# Side-chain changes in a nanobody designed against MraZ

The target is the bacterial transcriptional regulator MraZ: MFLGEFTHTLDEKNRIVIPASFRIFITDPQDREGFFVIVSPNPEERCLRLYTMSQWKRVSDRLREQAGKLEDPSAVLRFFATRGQFAPVDSQSRMVVPQKLLDHAGLRREVVLVGMMQWIEVWNVEEYREETQRLKSAPVDVKKALWSD

The starting nanobody, numbered sequentially along its chain: QVQLVESGGGLVQAGGSLRLSCAASGRTSSNYPMGWFRQAQGKEREFVATIIANLGETYYTNSVKGRFTISRDDATNTVYLQMNSLKPEDTAIYYCAAAYGWSYGTVRDVDGFDYWGQGTQVTVSS

Structure prediction before any mutation:
């Protein structure tokens, strides 16, 4: 389960370092090879999502199981064809973020990586600050709902 | 780096079968698309089939659907193309390919693959 926030600056090759705190939760060696990266499907979220390939397989299997219930399955396929890409992680735990995905998500060089339990989000630092300000201002009992066991 | 070595080509009568093999060495895994492309004399290299084994996903050009099956054996790091009901128009040099990074928009495209074998000739006589 990925948890936490880590600020990072993309280098000249648009690489991010996958934090050690996230890497300890990757138990399958093949999941250390890279992430499937998508633009968030929520248009109000200007972020990328990073899925391990084990997690991406579960997501893609669910989408295929539900394909007969979708109004426009071809639009879903076109979304992933243009807004999703497997990105390898090198031996120094760095991942090149594809430029097209940075552009679609509106990301610049300064980002924050956020653990979302089963995926990692990559946000523009300024937009993430706004998101966390809304959370601090709302009287929401989310800790009881999320960690009740 | 990745090296790809094809085998299993040859001469076969129409209606017959061949199984192509592609032995991969270097850094490959079930997360990386591997596939087969072919080039007939005087034509450009064209997509035949791709597998992303970890996802259980396969892709085929329309003219080979139902006749060709792509598979991968992770233990031997080998990709196969079982070609049944062969036709003279299947005659070509068959190339194995692998991609390092990929998207769903590139798994059928020659330009989406980074590593290539030297090819194996398949000739289907009438």
């Amino acid at each position: 389960m990925f948890l936490g926030e880590f600020t990072h600056t993309l280098d000249e090759k648009n690489r991010i370092v996958i934090p050690a705190s996230f890497r300890i939760f990757i138990t399958d060696p093949q999941d250390r090879e890279g992430f499937f990266v998508i633009v968030s499907p929520n248009p109000e979220e200007r972020c990328l999502r990073l899925y391990t390939m084990s997690q991406w397989k579960r997501v893609s299997d669910r989408l295929r199981e539900q394909a007969g219930k979708l109004e426009d399955p071809s639009a879903v396929l076109r979304f992933f064809a243009t807004r999703g890409q497997f990105a390898p992680v090198d031996s120094q735990s760095r991942m090149v973020v594809p430029q097209k995905l940075l552009d679609h998500a509106g990301l610049r060089r300064e980002v924050v990586l956020v653990g979302m339990m089963q995926w990692i989000e990559v946000w523009n630092v300024e937009e993430y600050r706004e998101e966390t300000q809304r959370l601090k201002s709302a009287p929401v009992d989310v800790k009881k709902a999320l960690w009740s066991d | 780096q990745v090296q790809l070595v094809e085998s299993g080509g040859g001469l076969v009568q129409a209606g017959g079968s061949l199984r192509l093999s592609c032995a991969a060495s270097g850094r490959t895994s079930s997360n990386y698309p591997m596939g087969w492309f072919r080039q007939a004399q005087g034509k450009e290299r064209e997509f035949v089939a791709t597998i992303i084994a970890n996802l259980g996903e396969t892709y085929y050009t329309n003219s080979v659907k139902g006749r060709f099956t792509i598979s991968r054996d992770d233990a031997t790091n080998t990709v196969y193309l079982q070609m049944n009901s062969l036709k003279p128009e299947d005659t070509a040099i068959y190339y194995c390919a692998a991609a390092y990074g990929w998207s769903y928009g590139t798994v059928r495209d020659v330009d989406g693959f980074d590593y290539w074998g030297q090819g194996t000739q398949v000739t289907v006589s009438s």

All structures and effects on binding described here come from computational prediction, not from laboratory measurement.

Variant 1. S30T + Y104W makes the modelled interaction much weaker. In the starting design, binder S30 in CDR1 hydrogen-bonds to target Q30, while Y104 in CDR3 sits among target F36, W56, F80 and A81 and hydrogen-bonds to W56. The variant cannot be placed reliably on the target. Tryptophan may be too bulky for this aromatic pocket, and it lacks the tyrosine hydroxyl, but its effect cannot be separated from that of S30T.

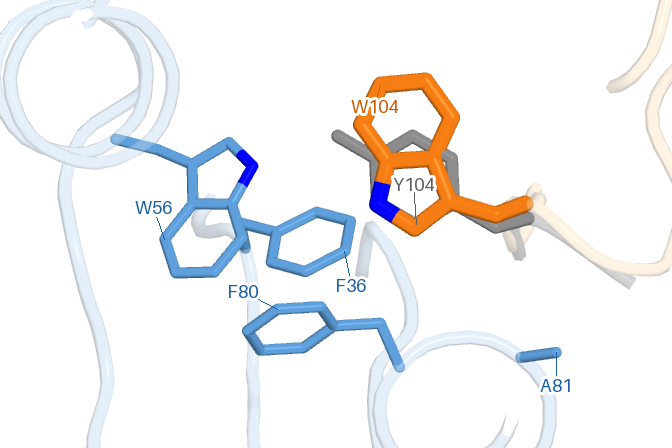
Y104W with target F36, W56, F80 and A81, showing the old side chain in gray, the new one in orange and target residues in blue. Throughout, dashed lines are the polar contacts of just the one model drawn; the text follows the consensus of the predictions, so the two can differ.

Variant 2. With N31L, predicted affinity is far lower than for the starting design. Binder N31 in CDR1 hydrogen-bonds to target E33 and the backbone of target Q30, and rests against target M53. With leucine, no dependable binding geometry emerges. The two side chains are similar in size, but leucine's cannot form hydrogen bonds, which suggests that this site needs the polar amide.

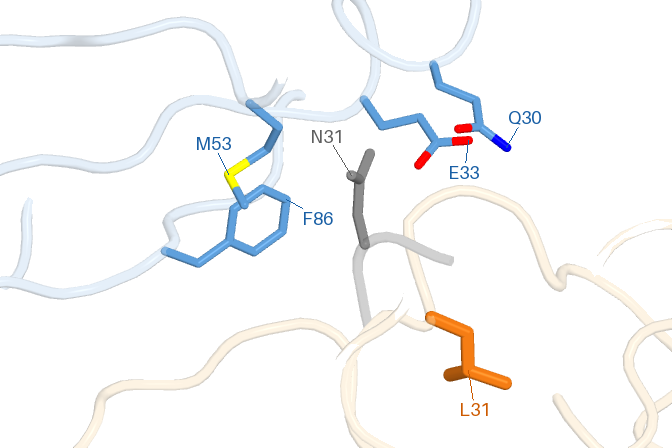
N31L laid onto the earlier design's pose, with target Q30, E33, M53 and F86.

Variant 3. N54Y + Y100L has a positive predicted effect. In CDR2, N54 only grazes the target, whereas tyrosine lies against target Q30, M53, S54 and K57. In CDR3, leucine gives up most of the contact that Y100 makes with target P88. Binder R27 also gains a hydrogen bond to the backbone of target V89. The broader packing at position 54 is a plausible cause, although neither change is tested alone. Both are carried forward.

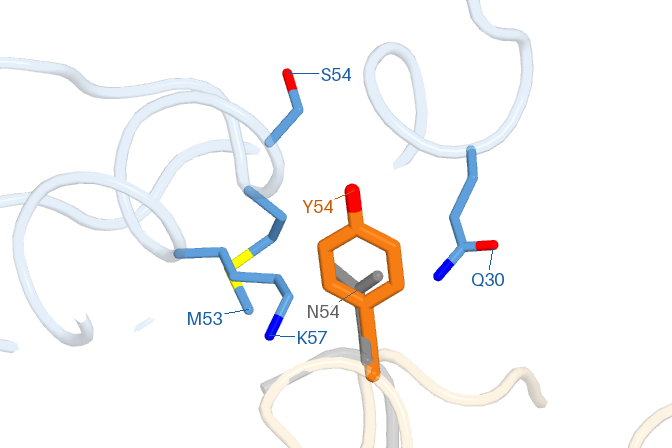
N54Y with target Q30, M53, S54 and K57.

Variant 4. Adding M34I strengthens the modelled interaction, and the change is kept. Neither methionine nor isoleucine at this CDR1 position makes a lasting contact with the target, and the hydrogen bond from binder R27 to target V89 disappears, so the contacts do not explain the gain. The branched side chain may support the loop from within the nanobody.

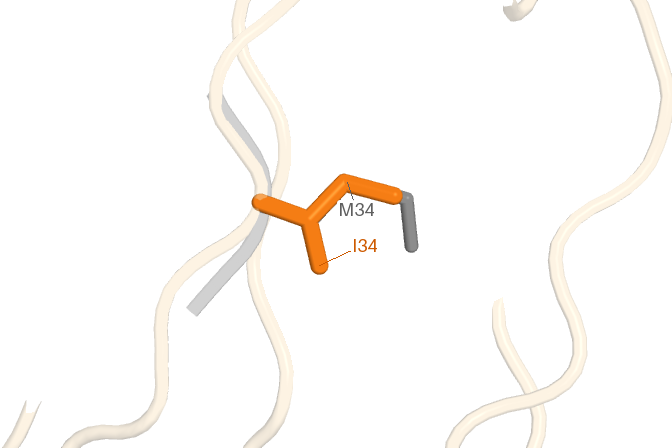
M34I, with no target residue near enough to be drawn.

Variant 5. The predicted effect of S30Q + S103W is strongly negative. In the best design so far, binder S30 hydrogen-bonds to target Q30, and S103 in CDR3 lies against target Q85. The variant's placement is too uncertain to assign new contacts. Both changes put a much larger residue where a serine meets the target, so crowding at either site could be responsible.

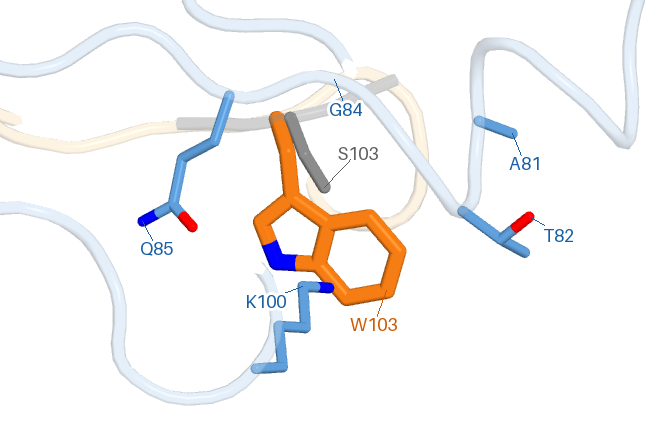
S103W with target A81, T82, G84, Q85 and K100.

Variant 6. G101A + D111N raises predicted affinity. Binder G101 in CDR3 only brushes target F86 and P88, while the added methyl group of alanine lets it pack against P88. Position 111, also in CDR3, has no persistent target contact before or after losing its negative charge. The bond from binder R27 to target V89 returns. Alanine may fill a small gap and stiffen the loop, though D111N could also contribute indirectly. The best design so far now carries both changes.

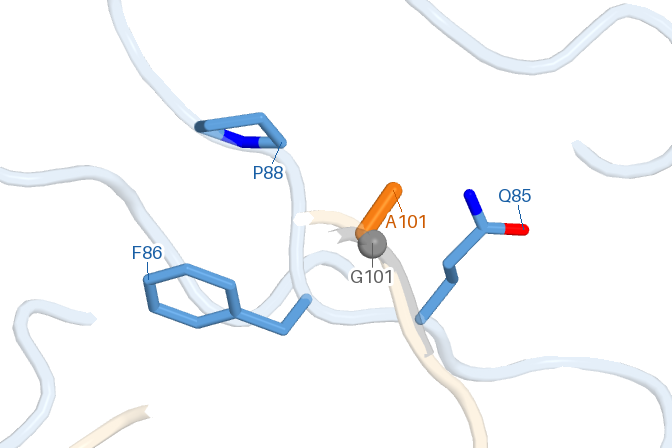
G101A with target Q85, F86 and P88.

Variant 7. The modelled interaction gets weaker with Y54V + W102F. Valine keeps the contact with target M53 but does not reach target Q30, S54 or K57. Phenylalanine in CDR3 preserves the packing of W102 against target F36 and F86, along with the backbone-to-backbone hydrogen bond to F86. Elsewhere, binder S29 gains contact with target Q30, binder N31 loses the packing and side-chain hydrogen bond it has by now formed with that residue, and binder A101 loses its packing against target P88. Smaller side chains at either changed position may bury less surface.

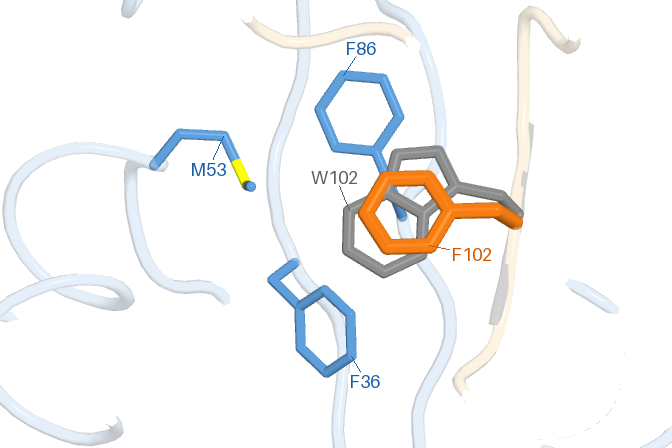
W102F with target F36, M53 and F86.

Variant 8. S29R gives a much lower predicted affinity than the best design so far. Serine at this CDR1 position hydrogen-bonds to target E33, and arginine instead packs against E33 and forms a salt bridge. However, binder R27 loses its bond to target V89, and binder N31 loses its packing and one hydrogen bond with target Q30. Accommodating the long side chain probably disturbs the rest of CDR1, at a cost that the charge pair does not repay.

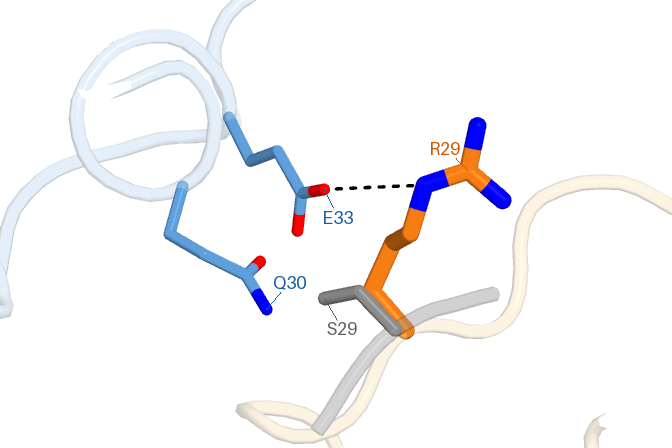
S29R with target Q30 and E33.

Variant 9. I34M + Y54N, which restores two starting residues, has a negative predicted effect. Position 34 still has no stable target contact. Asparagine at 54 only skims target M53 and K57, in place of the broad packing of tyrosine, and binder N31 loses part of its hold on target Q30. The result agrees with variants 3 and 4, but because position 34 matters by itself, it does not establish how much Y54 contributes.

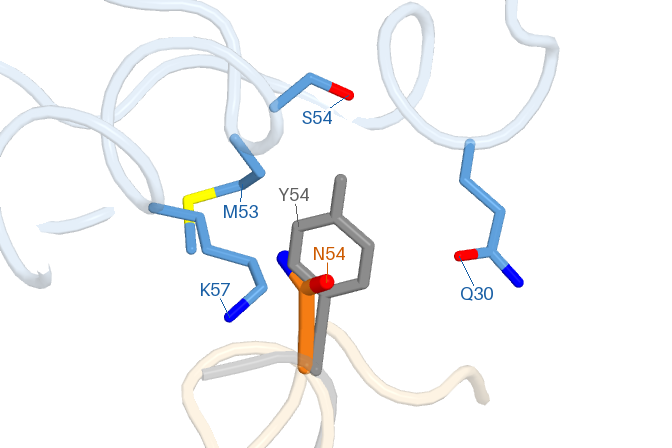
Y54N with target Q30, M53, S54 and K57.

Variant 10. S30Y + G105Y greatly weakens the modelled interaction. Tyrosine at binder position 30 leans on target Q30 without the serine's hydrogen bond, and tyrosine at 105 in CDR3, like glycine, makes only marginal contact with target A81. Binder N31 trades some of its contacts with target Q30 for packing against target F86, and binder Y104 no longer packs against target W56. The two rings appear to unsettle their neighbours while adding little, although their separate effects are unknown.

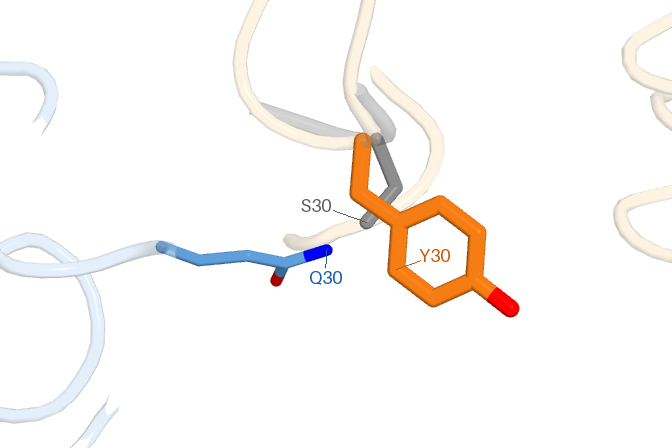
Binder S30Y with target Q30.

Variant 11. For N31K + Y54R, predicted affinity is far lower. In the best design so far, binder N31 hydrogen-bonds to target Q30 and E33, and both N31 and Y54 pack against target Q30 and M53. No trustworthy arrangement of the complex is found for the variant. Losing N31 could be enough, given variant 2, and an arginine near target K57 may add charge repulsion.

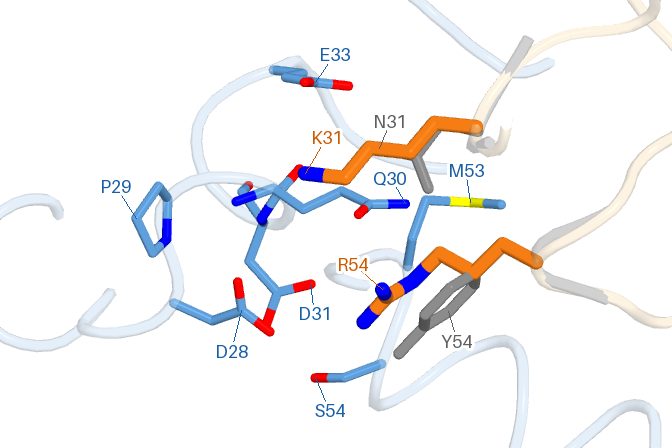
N31K + Y54R laid onto the earlier design's pose, with target D28, P29, Q30, D31, E33, M53 and S54.

Variant 12. Y32F + Y54L leaves predicted affinity about the same, and the changes are not adopted. Phenylalanine in CDR1 retains the packing of Y32 against target E33 and F86 but drops its hydrogen bond to E33. Leucine covers target M53 and K57, though not Q30 or S54. Unless the changes offset each other, the Y32 hydroxyl and the Y54 ring both seem dispensable. Binder N31 again loses its packing and side-chain bond with target Q30, so that loss alone is unlikely to explain the negative results elsewhere.

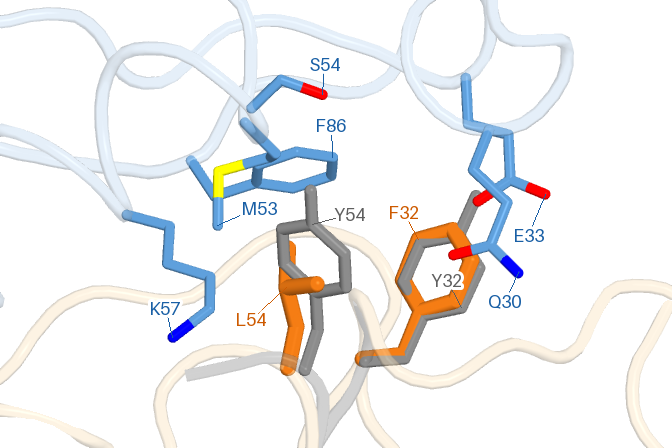
Y32F + Y54L with target Q30, E33, M53, S54, K57 and F86.

Variant 13. With Y32R + E57L, the predicted effect is negative. Arginine at 32 still contacts target F86 but loses the tyrosine's contacts with target E33, forming no salt bridge despite the opposite charge. In CDR2, leucine removes the salt bridge between binder E57 and target R64 and hardly reaches that residue. The contacts of binder R27 with target V89 and binder A101 with target P88 also go. Either the lost ring or the lost charge pair could account for the result.

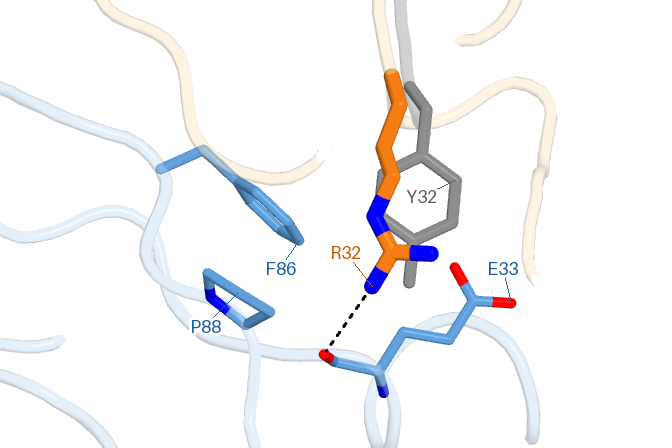
Y32R with target E33, F86 and P88.

Variant 14. S30L on its own weakens the modelled interaction. Leucine cannot replace the serine's hydrogen bond to target Q30 and makes little contact with it. Binder N31 exchanges some contacts with target Q30 for packing against target F86, and binder Y32 stops packing against target E33. This single change suggests that position 30 suits a small polar residue, consistent with variants 1, 5 and 10, where the serine is replaced alongside a second change.

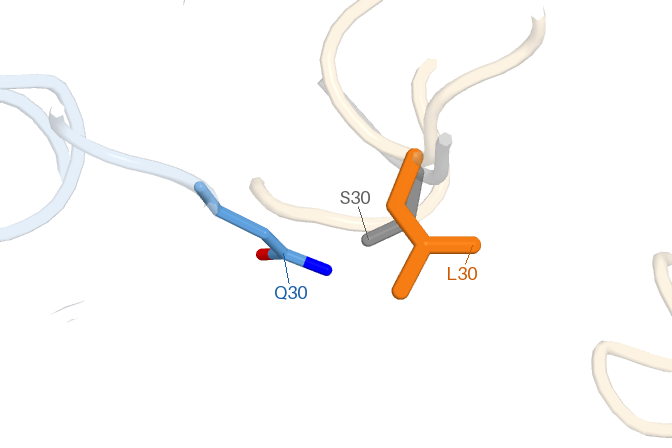
Binder S30L with target Q30.

Variant 15. Predicted affinity falls with L100F. Like leucine, phenylalanine at this CDR3 position makes only glancing contact with target F86 and P88. Meanwhile, the adjacent binder A101 loses its packing against P88, and binder R27 loses its bond to target V89. The larger ring seems to disturb this edge of the interface without gaining useful contact of its own.

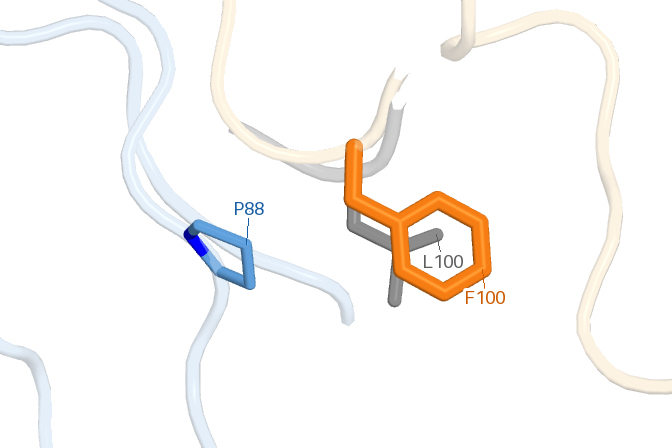
L100F with target P88.

Variant 16. L100R yields a weaker modelled interaction than the best design so far. Arginine also stays at the fringe of target F86 and P88, nonpolar residues that offer its charge no salt bridge. Binder R27 loses its bond to target V89 and binder Y32 its packing against target E33, while binder N31 gains contact with target F86. As in variant 15, the cost is probably indirect, since contacts at position 100 scarcely change.

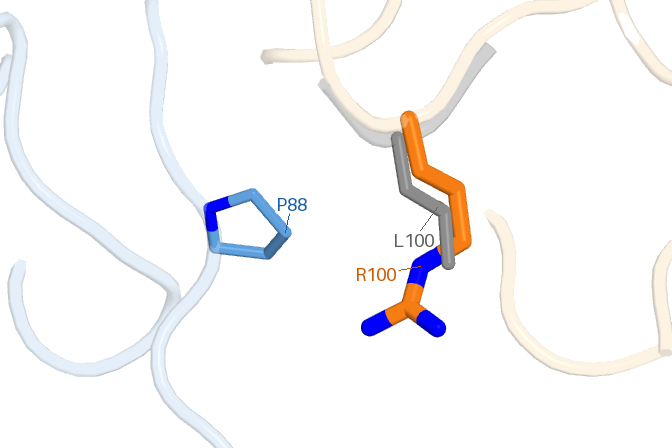
L100R with target P88.

The best design overall is variant 6, which carries M34I + N54Y + Y100L + G101A + D111N. Its predicted affinity is much higher than that of the starting design, and its interface is modelled with confidence.

Its sequence: QVQLVESGGGLVQAGGSLRLSCAASGRTSSNYPIGWFRQAQGKEREFVATIIAYLGETYYTNSVKGRFTISRDDATNTVYLQMNSLKPEDTAIYYCAAALAWSYGTVRDVNGFDYWGQGTQVTVSS

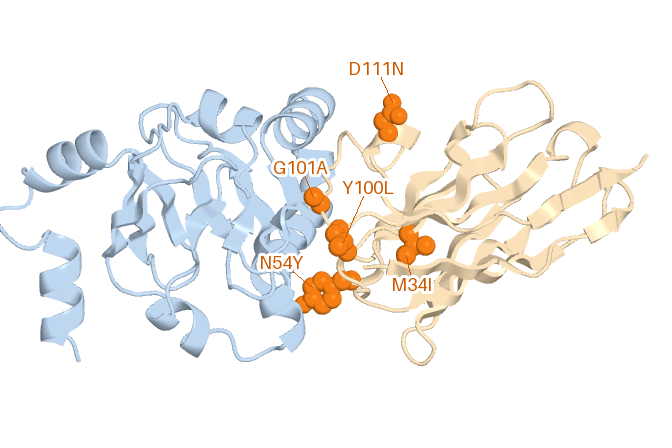
The whole final complex, with the target in pale blue, the binder in pale orange and side chains that differ from the start as orange spheres.

Against MraZ, the predictions favor a compact, polar CDR1 facing target Q30 and E33. Binder S29, S30 and N31 supply hydrogen bonds there, and each has support from a variant that changes it alone. Binder position 32 appears to suit an aromatic ring against target E33 and F86. Isoleucine is preferred to methionine at binder position 34, despite making no lasting contact. Binder R27 reaches the backbone of target V89, although variant 4 improves without that bond.

In CDR2, the favored arrangement has tyrosine, or possibly leucine, at 54 against target M53 and K57, L55 against target M53, W56 and K57, and E57 paired with target R64. In CDR3, it has leucine at 100, alanine at 101 against target P88, W102 against target F36 and F86, S103 against target Q85, and Y104 in the pocket formed by target F36, W56, F80 and A81. Most of these CDR2 and CDR3 preferences rest on paired changes or on contacts alone and are less certain.

The predictions disfavor leucine at binder positions 30 and 31, arginine at 29 even though it forms a salt bridge, and phenylalanine or arginine at 100. Extra bulk at binder positions 103 to 105 also looks unfavorable, though every such variant changes S30 as well.